The surface that the binder covers on its target, a DNA primase/polymerase bifunctional N-terminal domain-containing protein from Actinomycetes, is formed by two helical segments and neighbouring strands. Leucines and aromatic side chains make it largely hydrophobic, while an arginine and glutamates add charge. The binder is a helical miniprotein of 67 residues.

Target sequence: MSSRTAIRSPRCEQCPDRLPARARADARYCSSPCRQAAYRERRGAETGGMPREMTTRARWVRYSARKVPLTVHGRPASSTNPATWSDFPRVHRSRVGVGPGYVLAKSDGIVCLDLDHVVRDDGTLVEWAAELLQLVPDTYVEVSCSGRGLHVFGYGTLPGRGRRWQYADGTGLEVYADARYIAMTGQRWRSAPARLADLGEVLATLL

Starting binder sequence: SIKDELRRLFKEAAKGLRVSEELDFKIKFLKQLRKGKRRGLSEEDAEELIRLLREIIESAEERDRAQ

Modelled complex:
Amino acid sequence: MSSRTAIRSPRCEQCPDRLPARARADARYCSSPCRQAAYRERRGAETGGMPREMTTRARWVRYSARKVPLTVHGRPASSTNPATWSDFPRVHRSRVGVGPGYVLAKSDGIVCLDLDHVVRDDGTLVEWAAELLQLVPDTYVEVSCSGRGLHVFGYGTLPGRGRRWQYADGTGLEVYADARYIAMTGQRWRSAPARLADLGEVLATLL
Amino acid sequence: SIKDELRRLFKEAAKGLRVSEELDFKIKFLKQLRKGKRRGLSEEDAEELIRLLREIIESAEERDRAQ
């Protein structure tokens, strides 16, 4: 007779708590919130913190320390030559260069608002950028490689080529939609979601 | 009203909007447009106001090129 009266529930795989005594034998989490958090962590590791709307497209390159686009094999890549682009899993695994880049292709309807030099040393935004972000729908925003800029991604189209504004204080805004790669960081700005929203009204106003 | 604020903004732009002021003006316009939509401005009216904004900006740019 090997029955033991002190049966201990296993621990939740997400938090220090034990599973409830009535948990199924195959349970891994103490609660639905923990199960959802673990799912988000696994998904974040697979996507590098980036939205699936981008990571499920084959628009990826690597880039060098000097921002030269590279294939996952270290050869020159081009933001206008799809033969040099990779899917996200390959670019995410690659150690070529210093990071991944996303190539904007007009047919995808994904645009980037590049807010340059808008992040102050204390982590706050310059006033015009803060006002603009309050008017942008809740969409993916990441901090740029320099730590001083923001990349705002979303759905939209441009009526022509992109547009650029520059202020005297050195801050600026550029809008890209095609034939350009964006050096991606996956460093989400504050509570920005890993999802793309529709930027149509913002773009219609700005352009 | 929101329509009155937008009319005021358009009158200022018609006086001669400089390129350096364009982005600031557009941000102010977007802010008023969002207020208007929360208070019942229709999508049709919003699209018309955006169209008018573009006409004003294009006119200002043509004046700058002609100089």
């Amino acid at each position: 007779m090997s029955s033991r009266t002190a049966i201990r529930s296993p621990r939740c795989e997400q938090c220090p708590d034990r599973l409830p005594a009535r948990a199924r034998a195959d349970a891994r989490y103490c609660s639905s919130p923990c199960r959802q958090a673990a799912y988000r962590e696994r998904r974040g590791a697979e996507t590098g913190g980036m939205p699936r709307e981008m990571t499920t497209r084959a628009r990826w390159v690597r880039y060098s320390a000097r921002k030269v686009p590279l294939t996952v094999h270290g050869r020159p890549a081009s933001s206008t030559n799809p033969a040099t682009w990779s899917d996200f899993p390959r670019v995410h695994r690659s150690r070529v260069g210093v990071g991944p880049g996303y190539v904007l292709a007009k047919s995808d309807g994904i645009v980037c608002l590049d807010l340059d030099h808008v992040v102050r040393d204390d982590g706050t935004l310059v006033e015009w950028a803060a006002e603009l972000l309050q008017l942008v729908p809740d969409t993916y925003v990441e901090v740029s490689c320099s730590g001083r800029g923001l990349h705002v991604f979303g759905y939209g189209t441009l009526p022509g080529r992109g547009r650029r504004w520059q202020y005297a204080d050195g801050t600026g805004l550029e809008v890209y939609a095609d034939a350009r790669y964006i050096a991606m960081t996956g460093q989400r700005w504050r509570s920005a979601p890993a999802r793309l929203a529709d930027l149509g009204e913002v773009l219609a106003t700005l352009l | 009203s929101i329509k009155d604020e937008l009319r005021r903004l358009f009158k200022e732009a018609a006086k001669g909007l400089r390129v350096s002021e364009e982005l600031d003006f557009k941000i102010k316009f977007l802010k008023q447009l969002r207020k208007g939509k929360r208070r019942g401005l229709s999508e049709e009216d919003a699209e018309e106001l955006i169209r008018l904004l573009r006409e004003i900006i294009e006119s200002a740019e043509e004046r700058d090129r002609a100089q």

All structures and binding effects described here are predicted by computation, and none is measured in the laboratory.

At the start, the binder's second helix supplies most of the interface. Its Leu23, Ile27 and Leu30 meet hydrophobic target residues, Glu22 pairs with target Arg163, and Arg34 and Lys37 pair with target Glu201. The third helix rests against target Ala204 and Thr205. Each trial makes substitutions in the best binder so far, called the reference, and is compared with it.

The first trial changes arginine 34 to methionine and is predicted to be severely damaging. The arginine lies against target Leu135, hydrogen bonds to its backbone and forms a salt bridge with target Glu201. Methionine can supply neither polar interaction, which may be why the variant cannot be placed reliably on the target.

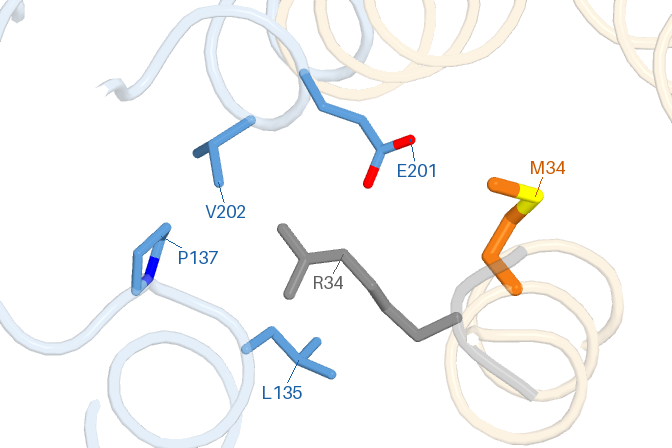
Arginine 34 to methionine, overlaid on the reference pose near target Leu135 and Glu201, with the old side chain gray, the new one orange and target residues blue. Dashes in these pictures mark polar contacts in a single prediction; the text follows the consensus of the predictions, so the two can differ.

With arginine 34 to leucine, the modelled interface deteriorates sharply. No dependable binding arrangement emerges, suggesting again that hydrophobic bulk cannot replace a hydrogen bond donor beside the backbone of target Leu135.

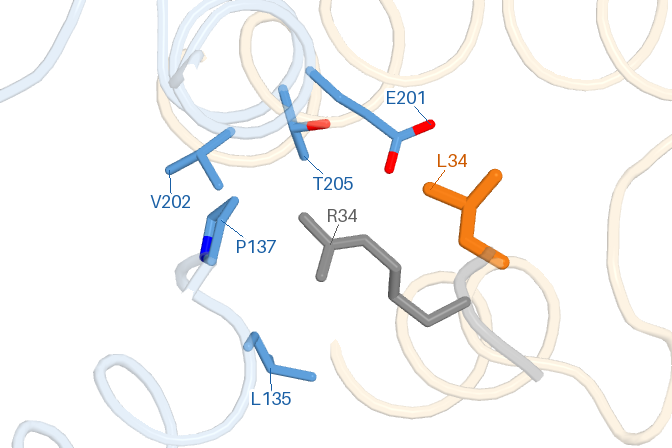
Arginine 34 to leucine, overlaid on the reference pose near target Leu135, Glu201 and Val202.

Changing leucine 33 to valine is predicted to be strongly deleterious. The leucine, in the second helix, leans on target Glu201, whereas the variant's placement is uncertain. Valine's shorter reach and lower preference for helices could both contribute.

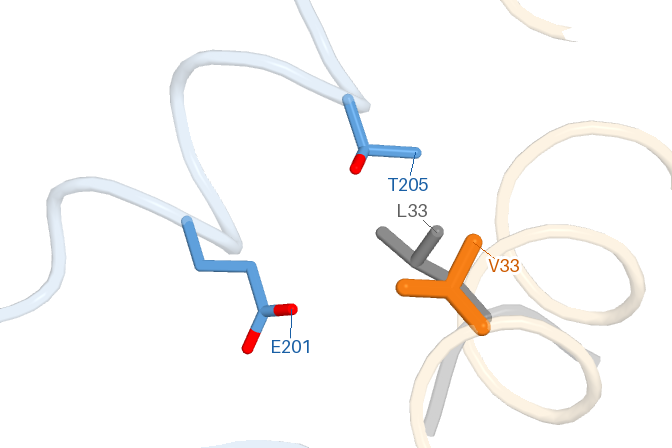
Leucine 33 to valine, beside target Glu201 and Thr205.

The fourth trial combines leucine 23 to lysine, lysine 26 to glutamate and isoleucine 50 to histidine, and is predicted to be highly damaging. In the reference, Leu23 nestles against target Trp165, Tyr167 and Leu173, Lys26 hydrogen bonds to the backbone of target Leu206, and Ile50 touches target Ala204. The variant finds no convincing pose. Glutamate might relieve repulsion from target Arg163, but it cannot donate that hydrogen bond, and lysine 23 would bring charge into a hydrophobic patch.

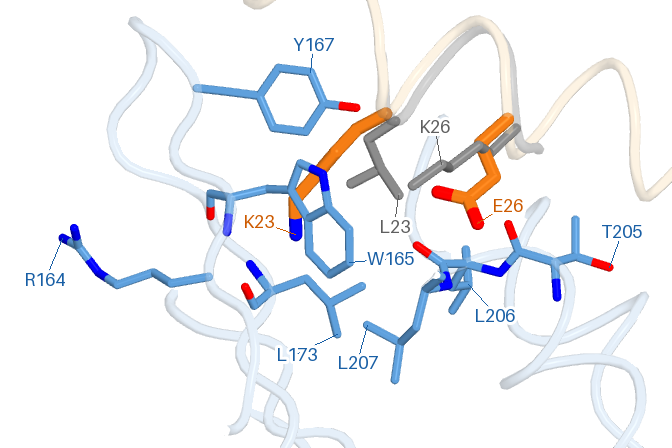
Leucine 23 to lysine and lysine 26 to glutamate, overlaid on the reference pose near target Trp165, Tyr167 and Leu206.

When phenylalanine 29 to asparagine, lysine 31 to tyrosine and arginine 34 to glycine are made together, the modelled interface deteriorates greatly. The original side chains cover target Thr205 and Leu135, and the variant has no trustworthy placement. Lost packing and a helix loosened by glycine are plausible causes, although the three effects cannot be separated.

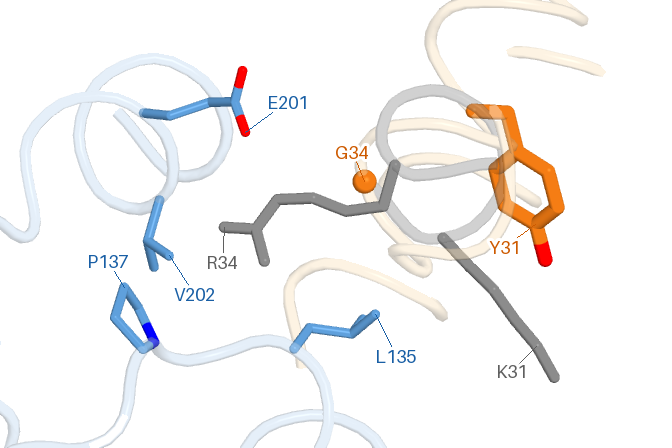
Arginine 34 to glycine and lysine 31 to tyrosine, overlaid on the reference pose near target Leu135 and Glu201.

Isoleucine 27 to asparagine is predicted to be severely deleterious. The isoleucine sits against target Trp128 and Leu132, and without it the binding mode is unresolved. A small polar amide probably matches these nonpolar neighbours poorly.

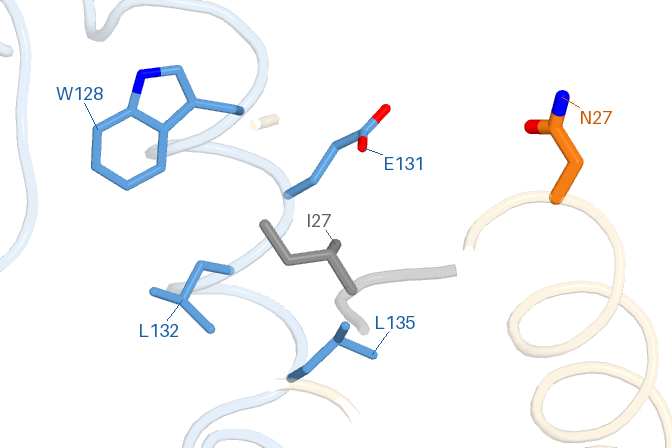
Isoleucine 27 to asparagine, overlaid on the reference pose near target Trp128 and Leu132.

In the seventh trial, glutamate 61 to serine is predicted to be damaging. Neither side chain at this third-helix position contacts the target consistently, but binder Arg54 loses its hydrogen bond to the backbone of target Ala204. Serine may act indirectly by weakening the helix.

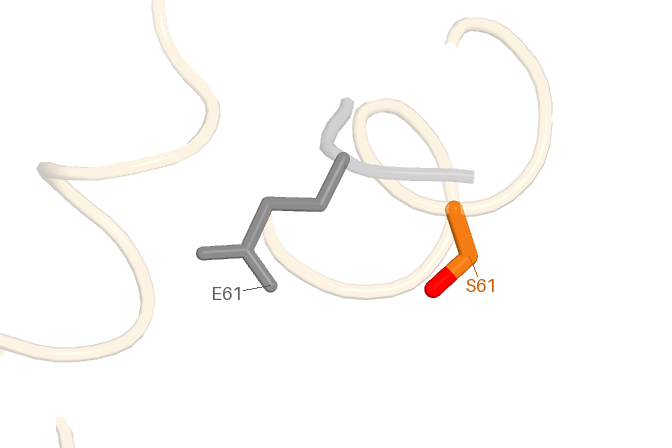
Glutamate 61 to serine, with the reference overlaid on the new pose and no target residue near enough to draw.

The combination of lysine 28 to aspartate, arginine 34 to glutamine and aspartate 64 to glutamate is predicted to be roughly neutral, so the starting design remains the reference. Glutamine gives up the salt bridge to target Glu201 but preserves the packing and backbone hydrogen bond at target Leu135, suggesting that position 34 need not be charged. The new Asp28 lies near the like charge of target Glu131, while Glu64 has no lasting contact. Opposing effects could be cancelling.

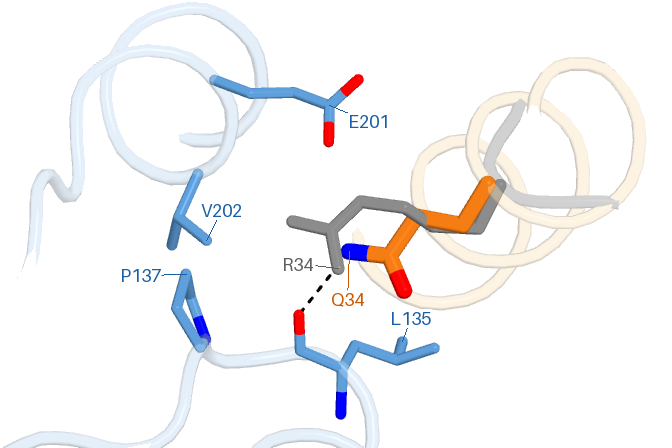
Arginine 34 to glutamine, beside target Leu135 and Glu201.

Leucine 30 to alanine is predicted to be advantageous, and the variant becomes the reference. Alanine still touches target Leu135 and Thr205 but no longer reaches Val202. Binder Arg34 exchanges its salt bridge with target Glu201 for a hydrogen bond to the backbone of target Gln134, and binder Leu33 also leaves Glu201. The smaller side chain may let the helix settle differently.

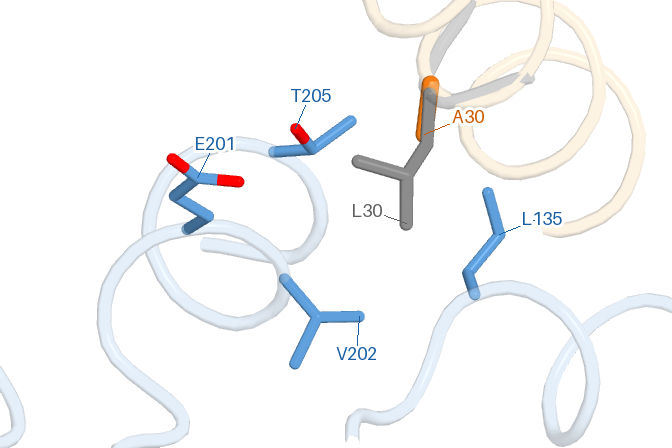
Leucine 30 to alanine, among target Leu135, Val202 and Thr205.

The tenth trial, lysine 11 to arginine, is predicted to be strongly damaging. This first-helix position has no persistent target contact before or after, and binder Lys31 gains a hydrogen bond to target Gln134. The contacts do not explain the result.

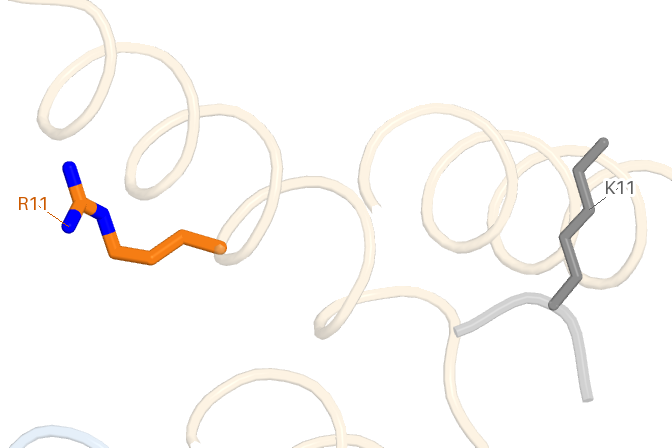
Lysine 11 to arginine, with the reference overlaid on the new pose and no target residue near enough to draw.

With glutamate 22 to aspartate, isoleucine 27 to threonine and leucine 53 to glutamine, the modelled interface deteriorates markedly. Asp22 maintains the salt bridge to target Arg163, but Thr27 loses contact with target Trp128, and Gln53 only grazes target Thr205. The salt bridge from binder Lys37 to target Glu201 and the contact of binder Ile50 with target Ala204 also disappear. Reduced hydrophobic coverage is a likely contributor.

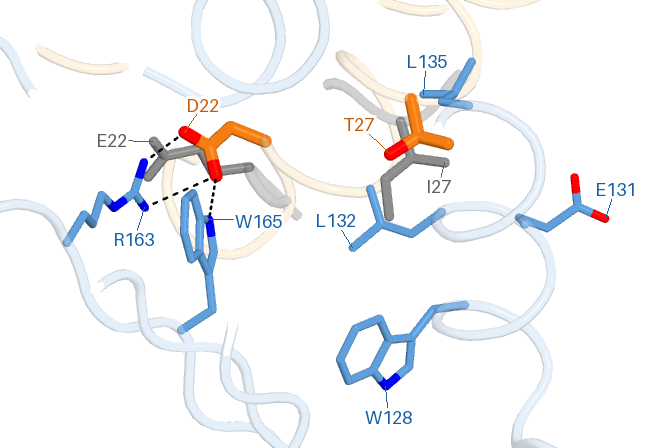
Isoleucine 27 to threonine and glutamate 22 to aspartate, with target Trp128, Glu131, Arg163 and Trp165.

Leucine 23 to methionine, lysine 26 to leucine and arginine 54 to leucine are together predicted to be highly deleterious. In the reference, Leu23 fills the target's aromatic patch, Lys26 bonds to the backbone of target Leu206, and Arg54 merely brushes target Ala204 and Leu207. The variant cannot be positioned with confidence, perhaps because it removes hydrogen bond donors while making the side chain at position 23 more flexible.

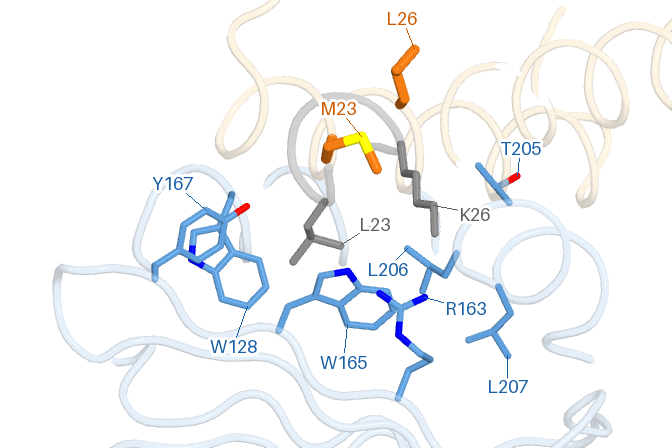
Leucine 23 to methionine and lysine 26 to leucine, overlaid on the reference pose near target Trp165, Tyr167 and Leu206.

The thirteenth trial combines arginine 34 to glutamine, glycine 36 to alanine and serine 59 to glutamate, and is predicted to be beneficial. All three are carried into the new reference. Gln34 retains the packing and backbone hydrogen bond at target Leu135 but releases target Gln134, which now bonds to binder Lys31. Ala36 and Glu59 make no sustained target contact, though they may stabilise the second and third helices. The gain cannot be assigned to any one substitution.

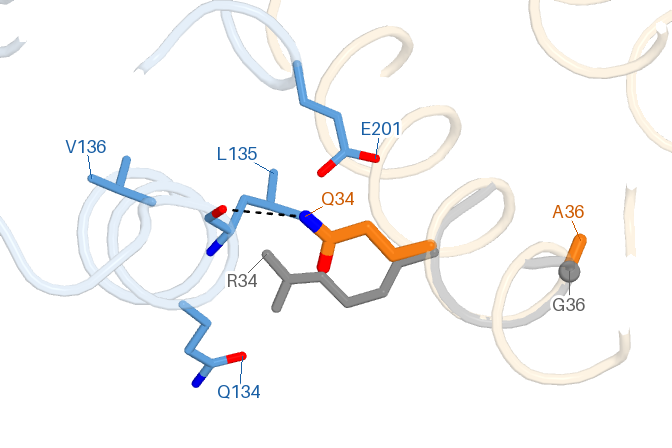
Arginine 34 to glutamine and glycine 36 to alanine, with target Gln134, Leu135 and Glu201.

On changing glutamine 34 to phenylalanine, the modelled interface deteriorates steeply. The ring contacts target Leu135, Glu201 and Val202 but cannot bond to the Leu135 backbone. Further along the helix, binder Glu22 and Asp24 lose packing against target Trp165 and Tyr167, respectively. Broader nonpolar contact at position 34 apparently does not compensate.

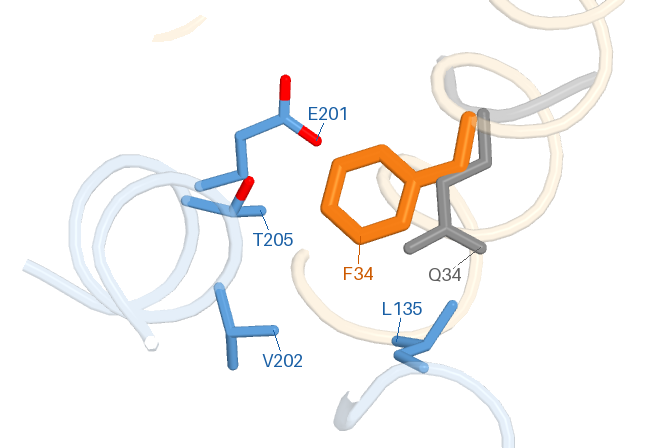
Glutamine 34 to phenylalanine, beside target Leu135, Glu201 and Val202.

Alanine 30 to leucine is predicted to be advantageous, and this variant becomes the reference. The restored leucine reaches target Glu201 and Val202 as well as Leu135 and Thr205. Binder Gln34 gains a hydrogen bond to Glu201, although hydrogen bonds elsewhere are lost. Since alanine is favoured in the earlier background, the preferred size at position 30 seems to depend on context, plausibly on whether arginine or glutamine sits one turn away.

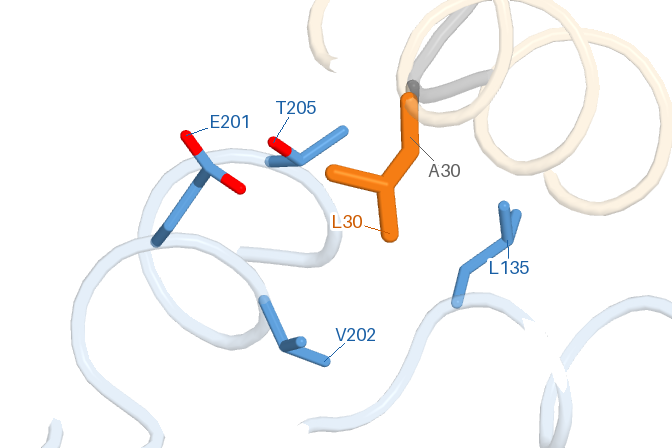
Alanine 30 to leucine, among target Leu135, Glu201, Val202 and Thr205.

Together, leucine 23 to lysine, leucine 30 to valine and leucine 53 to glutamine are predicted to be severely damaging. The binder adopts another pose, in which Lys23 abandons the aromatic patch to pair with target Glu201. Val30 shifts toward target Glu131 and Leu132, and Gln53 leaves target Thr205 for a faint contact with Glu131. The leucines probably help to hold the helices in register.

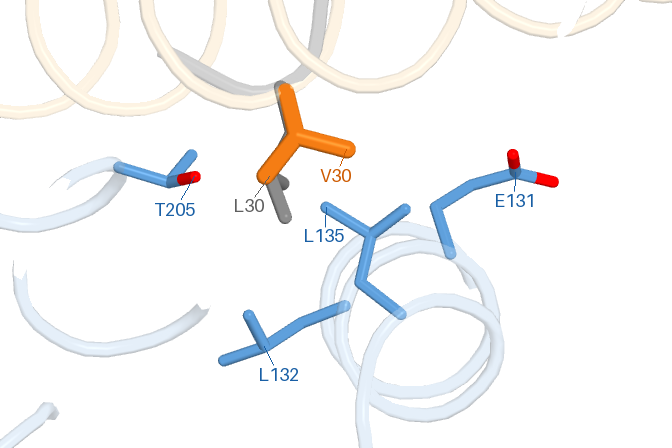
Leucine 30 to valine, with the reference overlaid on the new pose near target Glu131, Leu132, Leu135 and Thr205.

A trial of leucine 23 to phenylalanine, lysine 31 to arginine and lysine 37 to arginine is predicted to be strongly deleterious. Each new side chain keeps its predecessor's partners, yet binder Ile27 loses target Trp128 and Glu131, and binder Leu30 loses target Glu201. The larger residues may prevent the intervening helix from seating closely.

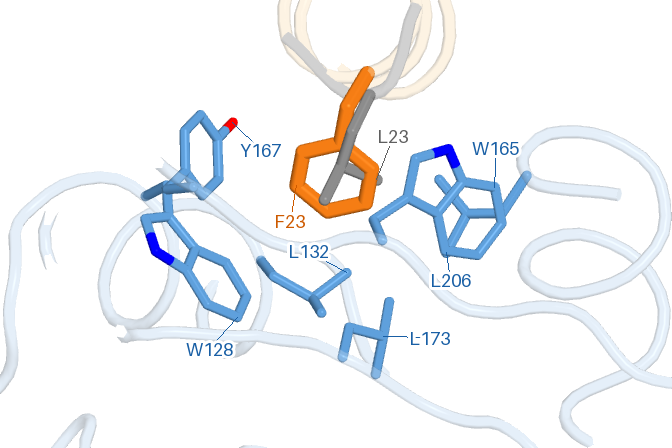
Leucine 23 to phenylalanine, among target Trp128, Trp165, Tyr167 and Leu173.

The best design overall comes from the fifteenth trial, and its modelled interface is greatly improved over the start, with a confidently predicted pose. It carries arginine 34 to glutamine, glycine 36 to alanine and serine 59 to glutamate, with leucine restored at position 30.

Final binder sequence: SIKDELRRLFKEAAKGLRVSEELDFKIKFLKQLQKAKRRGLSEEDAEELIRLLREIIEEAEERDRAQ

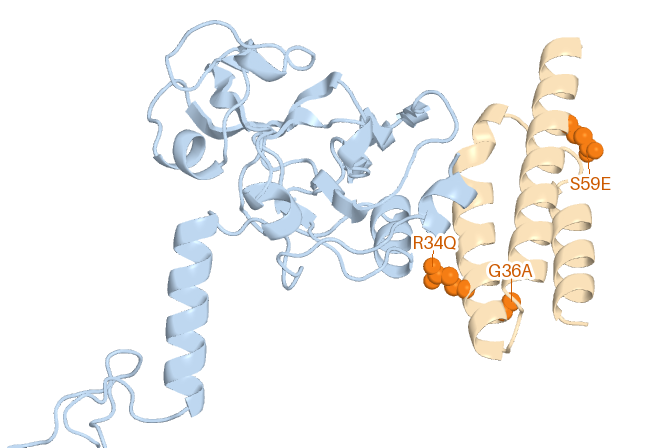
The whole final complex, with the target pale blue, the binder pale orange and the side chains that differ from the start as orange spheres.

Against this target, the predictions favour a helix with a closely fitted aliphatic face. Binder Leu23 occupies the patch of target Trp128, Trp165, Tyr167 and Leu173, Ile27 covers target Trp128 and Leu132, and Leu30, when accompanied by Gln34, spans target Leu135, Val202 and Thr205. Binder Phe29, Leu33, Ile50 and Leu53 extend the packing over target Glu201, Ala204 and Thr205. Position 34 appears to need a hydrogen bond donor for the backbone of target Leu135. The best model also keeps binder Glu22 opposite target Arg163, Asp24 at target Tyr167, Lys26 at the backbone of target Leu206 and Lys37 opposite target Glu201, although none of these is tested alone.

The predictions disfavour hydrophobic side chains at binder position 34, polar ones at 27 and valine at 33. On the weaker evidence of combined substitutions, they also argue against charge or extra bulk at 23 and a polar residue at 53. Even positions away from the target call for care, since changes there can be damaging in the model.